# Side-chain changes in a minibinder against a VapC family toxin

The target was a type II toxin-antitoxin system VapC family toxin from Cyanobacteriota.

Target sequence: MTSSPQAHRRRNGPRDPGRRVISLPPYVDTCILLSLLVGDHGFTAAETWLSKQDKQPIWISHWVLLELAGVISRNQRRGDFSAVFAVNLRNELEEFRSQTLSLIEPRANHFMQARRWLDHHDALKLRSGDALHLAIAKHQNLKLITADRQLANAAEFVGCPFELI

Starting binder sequence: GLIIEGLAMQIRFHKIKIRLAKSYLADVQNSPRANSRRGRRIIARLREVLRRLYRKLAEFQIAYAEAKRAAQ

Modelled complex:
């Protein structure tokens, strides 16, 4: 069962311009984690982002893991991944997750929020999976990390802190 | 302290990523794609990724050793 991150901080007046802003813990979407794991064209930006992270928990969700399972399955069916590599990738993903990532269970309210955005804000051009990432990040008070400009635009619209990398 | 723990985390991340990048590189090199334009691009990118990962790992290992000495 998830607990809310203790990332909520009330702001009390203006910040010192030269002072580092304390940010919410990050929530990493599927595309970022995939780039880190397989070293595609997004790798350098994703690795650069990861290298700057301190001891704060880095969050993903079971939705990320399900999407990655789909990516691995599709690449194996297409012949882009051998059966041996697919096994290695699954094993390394689990090691990476268990050693370094914190994991959120998606909940009914996340799905309901995602559905409301899809039903009422078509101009955001959200895919359903991206809407779920956004709902999880917003509800859990996390900073959404994404390489997807449409998802970043949606995060800005709904007031979810984000970083487009 | 917190600095040492953060550097240890970065070392673990980069070691896992190096293992996986080497595995994927071998997979592409041993596939029918190895001699295609697409396969050659993937191989070249993975070699660049590995060079970066080894450089970053070394940087974090040096920083870790320095942080340990400073904490003694």
């Amino acid at each position: 069962m998830t607990s809310s991150p203790q990332a909520h901080r009330r702001r009390n007046g203006p910040r010192d311009p030269g002072r580092r802003v304390i940010s919410l813990p990050p929530y990493v979407d599927t595309c970022i984690l995939l780039s880190l794991l397989v070293g595609d064209h997004g790798f350098t930006a994703a690795e650069t982002w990861l290298s700057k992270q301190d001891k704060q928990p880095i969050w993903i969700s079971h939705w990320v893991l399900l999407e990655l399972a789909g990516v691995i399955s599709r690449n194996q069916r297409r012949g882009d991944f051998s059966a041996v590599f697919a096994v290695n990738l699954r094993n390394e993903l689990e090691e990476f997750r268990s050693q370094t990532l914190s994991l959120i269970e998606p909940r009914a309210n996340h799905f309901m929020q995602a559905r409301r955005w899809l039903d009422h804000h078509d101009a955001l051009k959200l895919r359903s999976g991206d809407a779920l990432h956004l709902a999880i990040a917003k509800h859990q008070n996390l900073k959404l990390i994404t390489a997807d400009r449409q998802l970043a635009n949606a995060a800005e619209f709904v007031g979810c802190p984000f970083e487009l990398i | 302290g917190l600095i040492i723990e953060g550097l240890a985390m970065q070392i673990r991340f980069h070691k896992i990523k190096i293992r996986l990048a080497k595995s994927y590189l071998a997979d592409v090199q041993n596939s029918p794609r190895a001699n295609s334009r697409r396969g050659r691009r993937i191989i070249a990118r993975l070699r660049e990724v590995l060079r970066r990962l080894y450089r970053k790992l070394a940087e974090f290992q040096i920083a870790y050793a320095e942080a340990k000495r400073a904490a003694q």

Every structure and outcome here reflects a computational view of the interface, not a laboratory measurement.

## Arginines facing the target's loop aspartates

The first step, Arg45Leu in the binder's second helix, lowered the predicted affinity. Arg45 had rested against the target's Asp40 and His41, whereas leucine reached only Asp40. Elsewhere, binder Lys17 picked up target Leu37 and binder Val49 lost target Gly39. A long, positive side chain probably suited this acidic, polar spot better than a short hydrocarbon. The starting design remained the baseline.

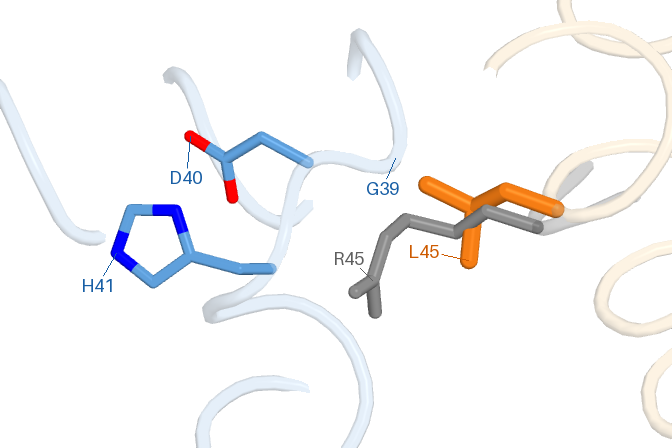
Arg45Leu beside target Asp40 and His41, with the old side chain in gray, the new one in orange and target residues in blue. In every panel, a dashed line is a polar contact in that particular model; a bond that most other predictions lack is treated as absent in the text.

With Arg33Leu, in the binder's connecting loop, modelled recognition of the target deteriorated. Arginine had made a salt bridge to target Asp80 and a hydrogen bond to its backbone, while leucine found no lasting partner. Either the lost interactions or a greasy side chain left unpaired could have been responsible, and the mutation was dropped.

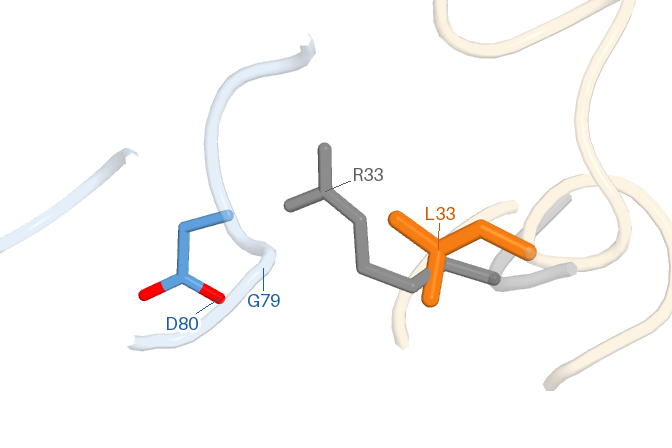
Arg33Leu with target Gly79 and Asp80.

## Along the two helices

Ser23Ala, in the first helix, was predicted to be favorable for binding. Serine had touched target Phe85 and hydrogen-bonded to target Asn88, and alanine kept only the contact with Phe85. The hydrogen bond was apparently dispensable, and alanine may have helped through its stronger preference for a helix and its nonpolar fit against the ring. This variant became the baseline.

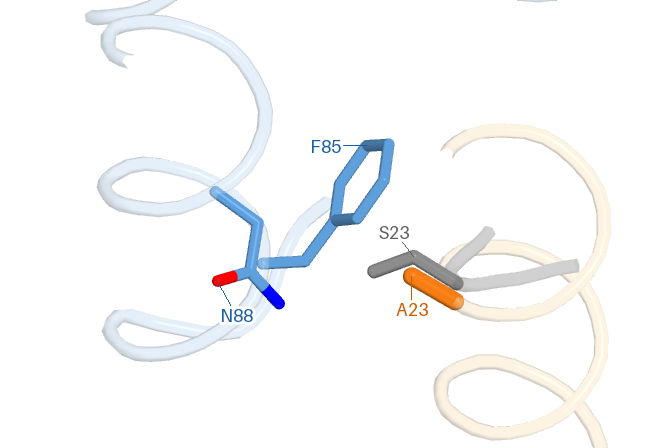
Ser23Ala with target Phe85 and Asn88.

Phe60Ser, in the second helix, made the expected affinity fall sharply. The phenylalanine had leaned on target Ser51, and serine held no steady contact. The damage also reached the first helix, where binder Gln10 lost its hydrogen bonds to the backbone of target Leu50 and Gln53, and binder His14 lost its bond to target Glu47. The ring may therefore have braced this whole region. Phe60 stayed.

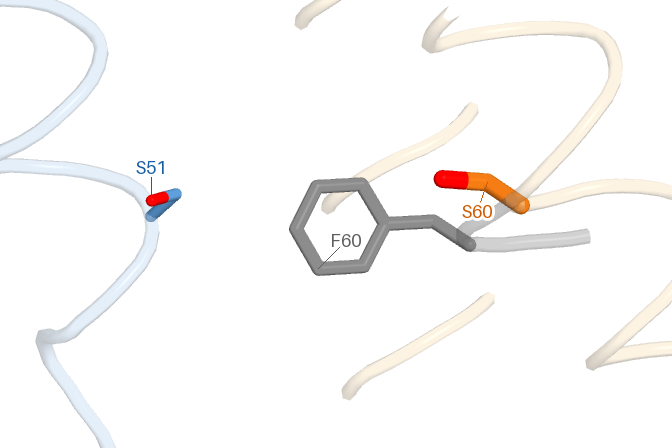
Phe60Ser with target Ser51.

After Arg52Leu, predicted recognition continued essentially unaltered. This second-helix arginine had formed a salt bridge with target Glu47 and a hydrogen bond with target Thr48, while leucine merely grazed target Thr44. Polar pairs must compete with water, which may explain why these seemed worth so little. The baseline kept its arginine.

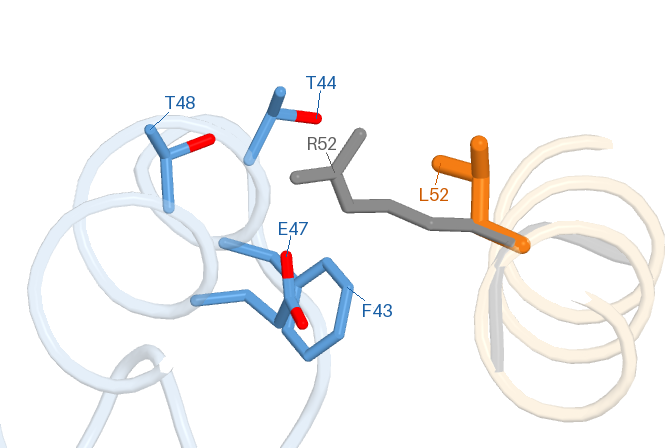
Arg52Leu with target Thr44, Glu47 and Thr48.

## Around the target's Gln53 and Asp54

Ile3Ser, near the binder's N terminus, was computed to be strongly favorable for binding. Isoleucine had made no persistent contact, but serine hydrogen-bonded to target Asp54 through both its backbone and its side chain. Binder Leu2 shifted from target Lys55 to Asp54, and binder Val49 regained target Gly39. A small hydroxyl group is a good partner for a carboxylate, and here it probably tethered a loose end. Ser3 joined Ala23 in the baseline.

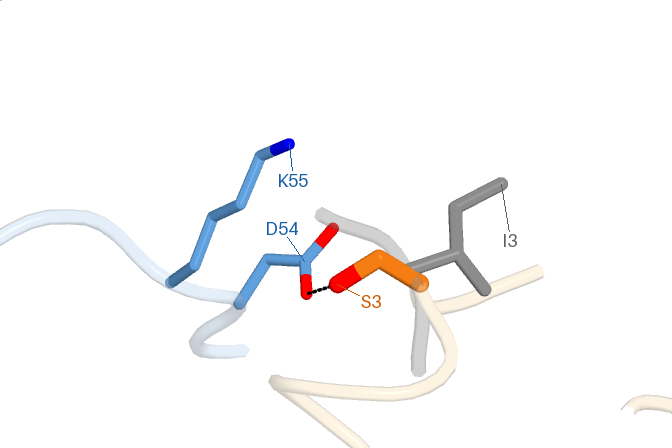
Ile3Ser with target Asp54 and Lys55.

With Gln10Tyr, in the first helix, the modelled affinity decreased steeply. Glutamine had hydrogen-bonded to the backbone of target Leu50 and Gln53, whereas tyrosine only lay against Leu50 and Ser51. Distant contacts went too, including that of binder Leu20 with target Phe85 and the salt bridge from binder Arg33 to target Asp80. The bulky ring may have unseated the helix as well as removing its hydrogen bonds, and it was not kept.

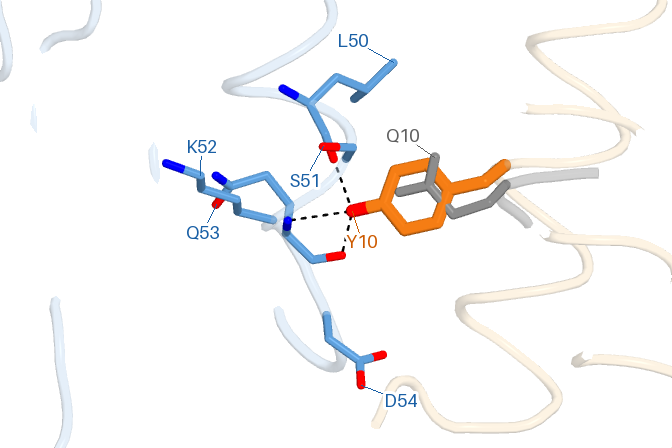
Gln10Tyr with target Leu50, Ser51 and Gln53.

## The connecting loop and the middle of the first helix

Arg33His left the computed recognition about where it had been. Histidine gave up the salt bridge with target Asp80 and only brushed target Gly79. On this baseline, then, the bridge seemed unnecessary, which made it a less convincing explanation for the earlier leucine result. Arg33 was retained.

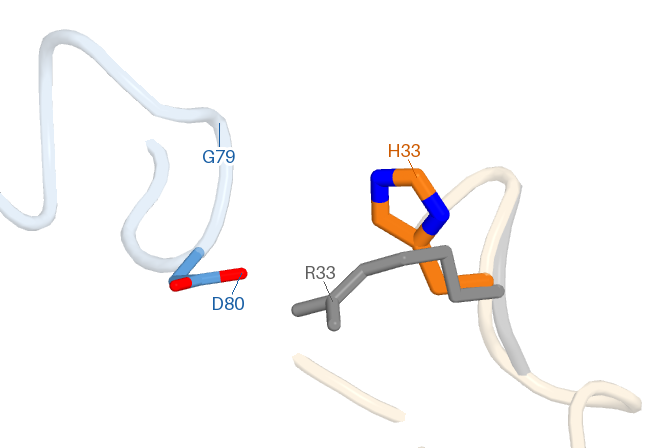
Arg33His with target Gly79 and Asp80.

Lys17Leu, in the first helix, came out as favorable for predicted binding. Lysine had made only glancing contact with target Leu36, Glu47 and Leu50, while leucine settled against target Leu36, Leu37 and Phe96. Other contacts appeared along the helix, among them binder Met9 with target Asp54 and binder Phe13 with target Ile58. The likely gain came from covering a hydrophobic patch with a hydrophobic side chain instead of a charged one. Leu17 was carried forward with Ser3 and Ala23.

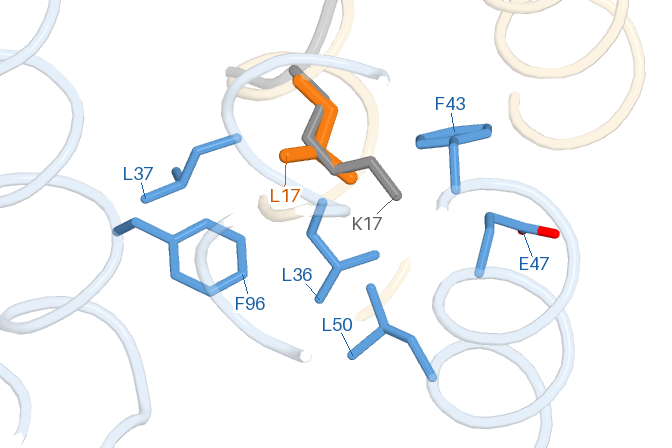
Lys17Leu with target Leu36, Leu37 and Phe96.

With Phe13Ala, the expected affinity stayed put. The ring had touched target Leu50, Ile58, Phe96 and Thr100, and alanine retained only Phe96. Binder Ser3 gained target Lys55 as binder Met9 lost target Asp54, but the contacts did not explain why so large a truncation was tolerated. The baseline was unchanged.

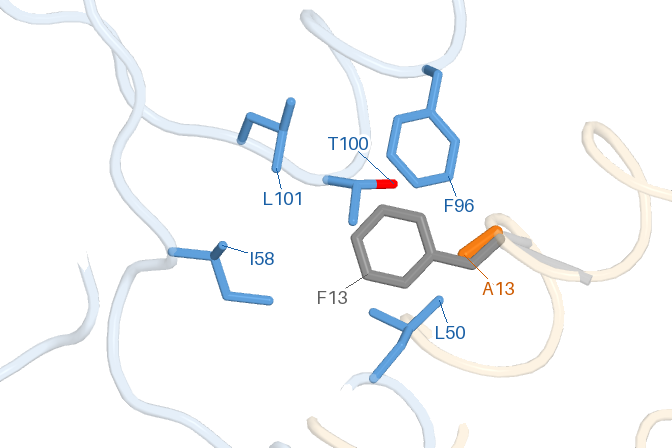
Phe13Ala with target Leu50, Ile58, Phe96 and Thr100.

Back in the loop, Arg33Lys was predicted to leave recognition much the same. In this baseline, arginine lay against target Asp80 and hydrogen-bonded to its backbone. Lysine preserved the hydrogen bond and added a salt bridge, again suggesting that charge pairing counted for little here. It was not adopted.

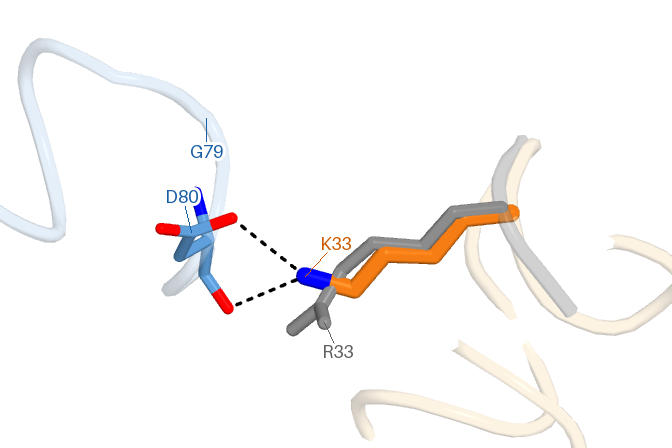
Arg33Lys with target Gly79 and Asp80.

## Facing the target helix that carries Phe96

Leu20Phe was neutral for modelled binding. Both side chains contacted target Leu37, Leu89 and Glu92, but phenylalanine exchanged target Phe85 for Leu93 and Phe96. Meanwhile, binder Ile16, Leu17 and Arg19 lost their packing against target Glu95, Phe96 and Glu92, respectively. The larger ring seemed to gain ground at its neighbors' expense, and Leu20 stayed.

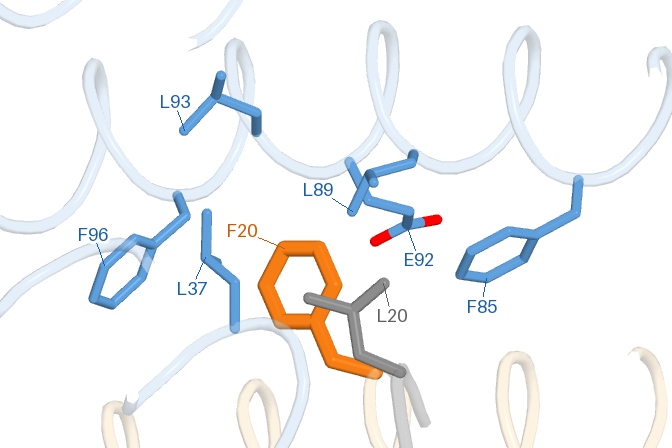
Leu20Phe with target Leu37, Phe85, Leu89, Glu92, Leu93 and Phe96.

Following Ile16Met, the computed affinity hardly moved. Isoleucine had sat against target Glu95 and Phe96, and methionine kept Phe96 while trading Glu95 for Leu37. Nearby, binder Phe13 gained target Leu36 but let go of target Ile58 and Thr100. This looked like an even reshuffling of the packing, and the baseline kept Ile16.

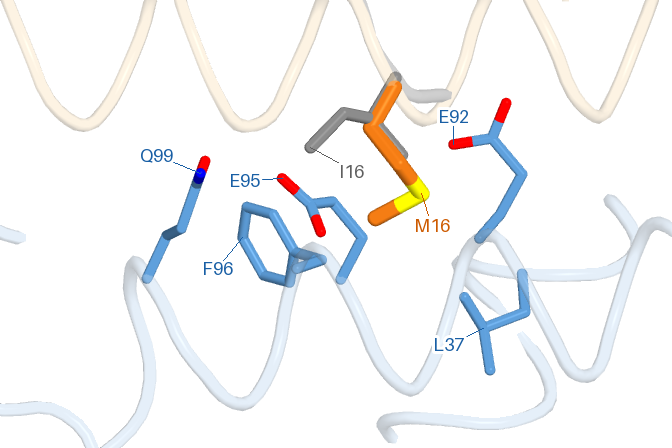
Ile16Met with target Leu37, Glu95 and Phe96.

With Arg12Ile, recognition was predicted to carry on as before. A hydrogen bond to target Gln99 gave way to simple packing against the same residue, and binder Met9 lost touch with target Gln53 and Asp54. Either way of meeting Gln99 appeared adequate, and Arg12 remained.

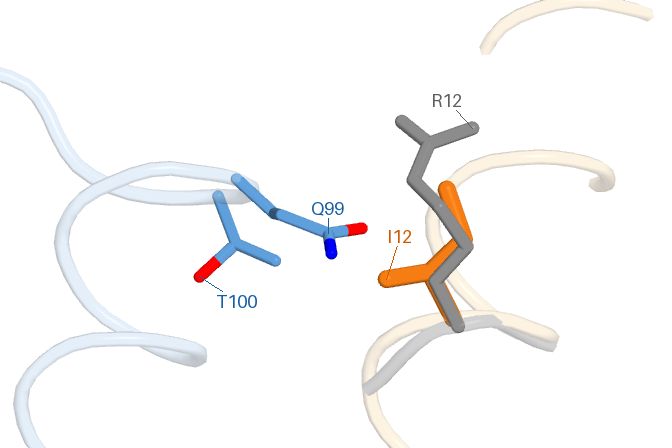
Arg12Ile with target Gln99 and Thr100.

## The loop opposite the target's Asp80

Arg33Asp was neutral for binding in the prediction. Aspartate lost both the hydrogen bond and the packing that arginine had made with target Asp80, and it formed no stable replacement. Tolerance of even a reversed charge suggested that this baseline drew little from the position. The mutation was not carried forward.

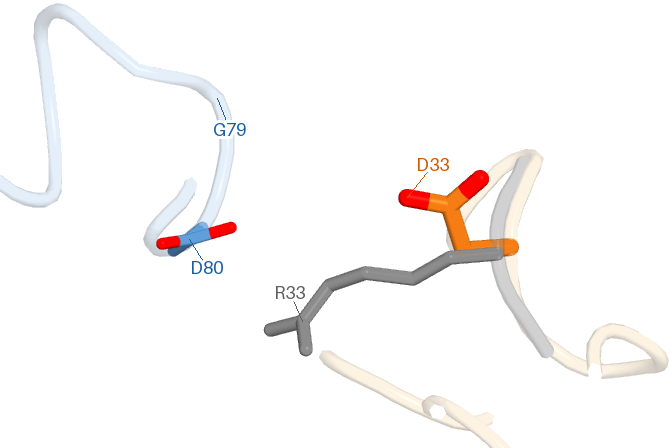
Arg33Asp with target Gly79 and Asp80.

Arg33His, now made on the baseline containing Leu17, left the expected affinity about level. As before, histidine skimmed target Gly79 in place of arginine's contacts with target Asp80, and the baseline kept Arg33. Every polar replacement had been tolerated and only leucine had done harm, which would fit a site that prefers polar side chains. Leucine had been tried only on the starting design, however, so the different background could also have been responsible.

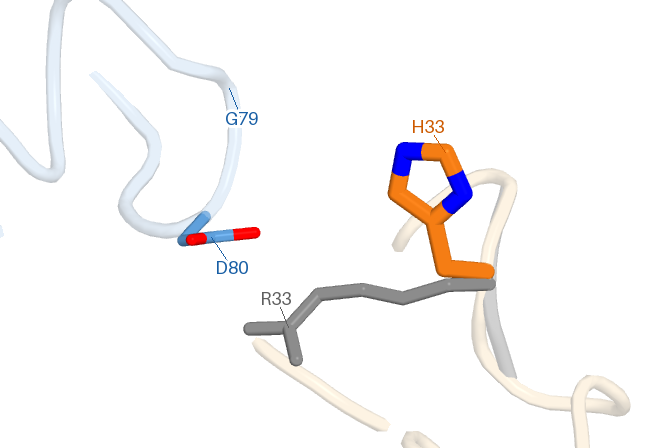
Arg33His beside target Gly79 and Asp80.

## The first helix near the target's Leu50

Phe13Thr made no appreciable difference to modelled recognition. Threonine gave up target Leu50 and Ile58, stayed against target Phe96 and hydrogen-bonded to target Thr100. Since alanine had done about as well without that bond, the simplest reading was that position 13 did not need a large ring. The baseline stayed as it was.

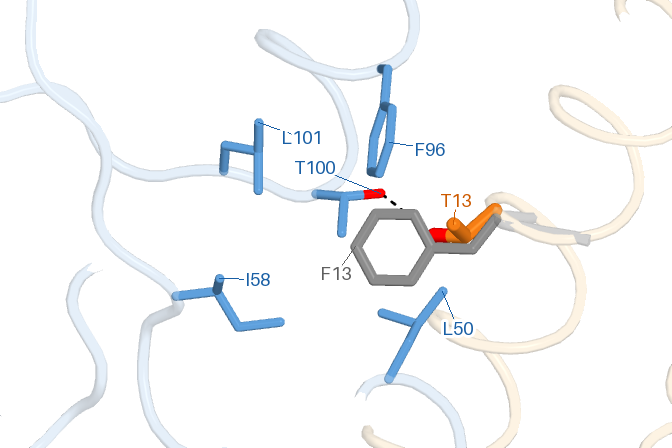
Phe13Thr with target Leu50, Ile58, Phe96 and Thr100.

Gln10His was computed to be neutral for binding. Histidine reproduced glutamine's hydrogen bonds to the backbone of target Leu50 and Gln53, and it rested against Leu50 and Ser51. Tyrosine, on an earlier baseline, had made the same packing contacts without the bonds and fared far worse. The comparison pointed to hydrogen bonding with the target backbone as what mattered here. Gln10 was retained.

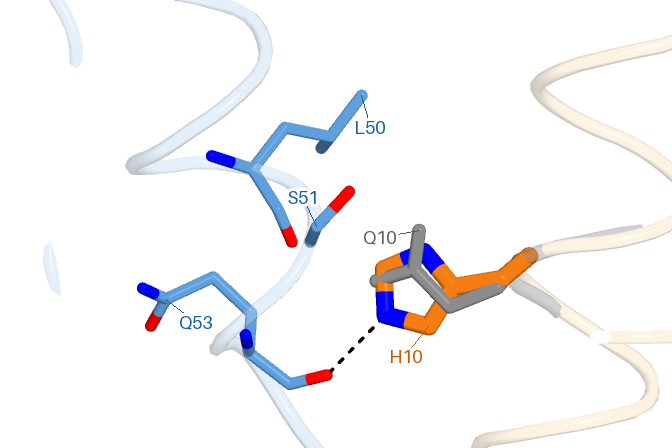
Gln10His with target Leu50, Ser51 and Gln53.

## The interface as a whole

The best design overall was Ile3Ser + Lys17Leu + Ser23Ala. It was predicted to bind far better than the starting design, and its interface was modelled with confidence.

Final binder sequence: GLSIEGLAMQIRFHKILIRLAKAYLADVQNSPRANSRRGRRIIARLREVLRRLYRKLAEFQIAYAEAKRAAQ

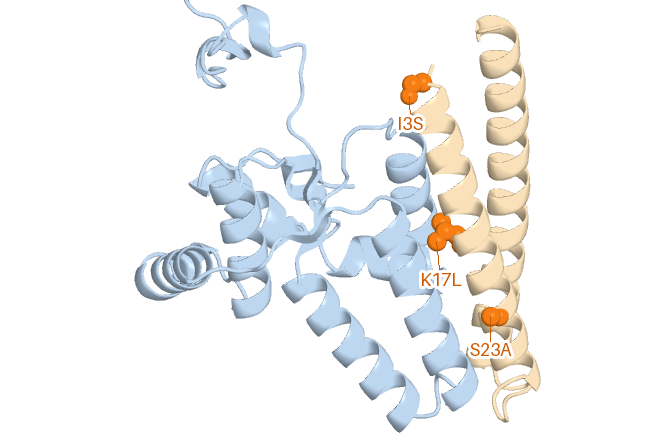
The whole final complex, with the target in pale blue, the binder in pale orange and the side chains that differ from the start as orange spheres.

The predictions favored a binder that met the target's hydrophobic surface with nonpolar side chains. That meant leucine rather than lysine at binder position 17, against target Leu36, Leu37 and Phe96, and alanine rather than serine at position 23, against target Phe85. Binder positions 16 and 20 accepted the other hydrophobic residues tried without benefit, while positions 12, 13 and 52 tolerated quite different side chains.

Around target residues 50 to 54, the predictions favored well-placed hydrogen bonds: serine at binder position 3 for target Asp54, and glutamine or histidine at position 10 for the backbone of target Leu50 and Gln53. They also favored keeping the bulk of binder Phe60 beside target Ser51, and the long, positive binder Arg45 beside target Asp40 and His41. The changes they disfavored most were tyrosine at binder position 10 and serine at 60, followed by leucine at 45 and, at least in the starting design, leucine at 33.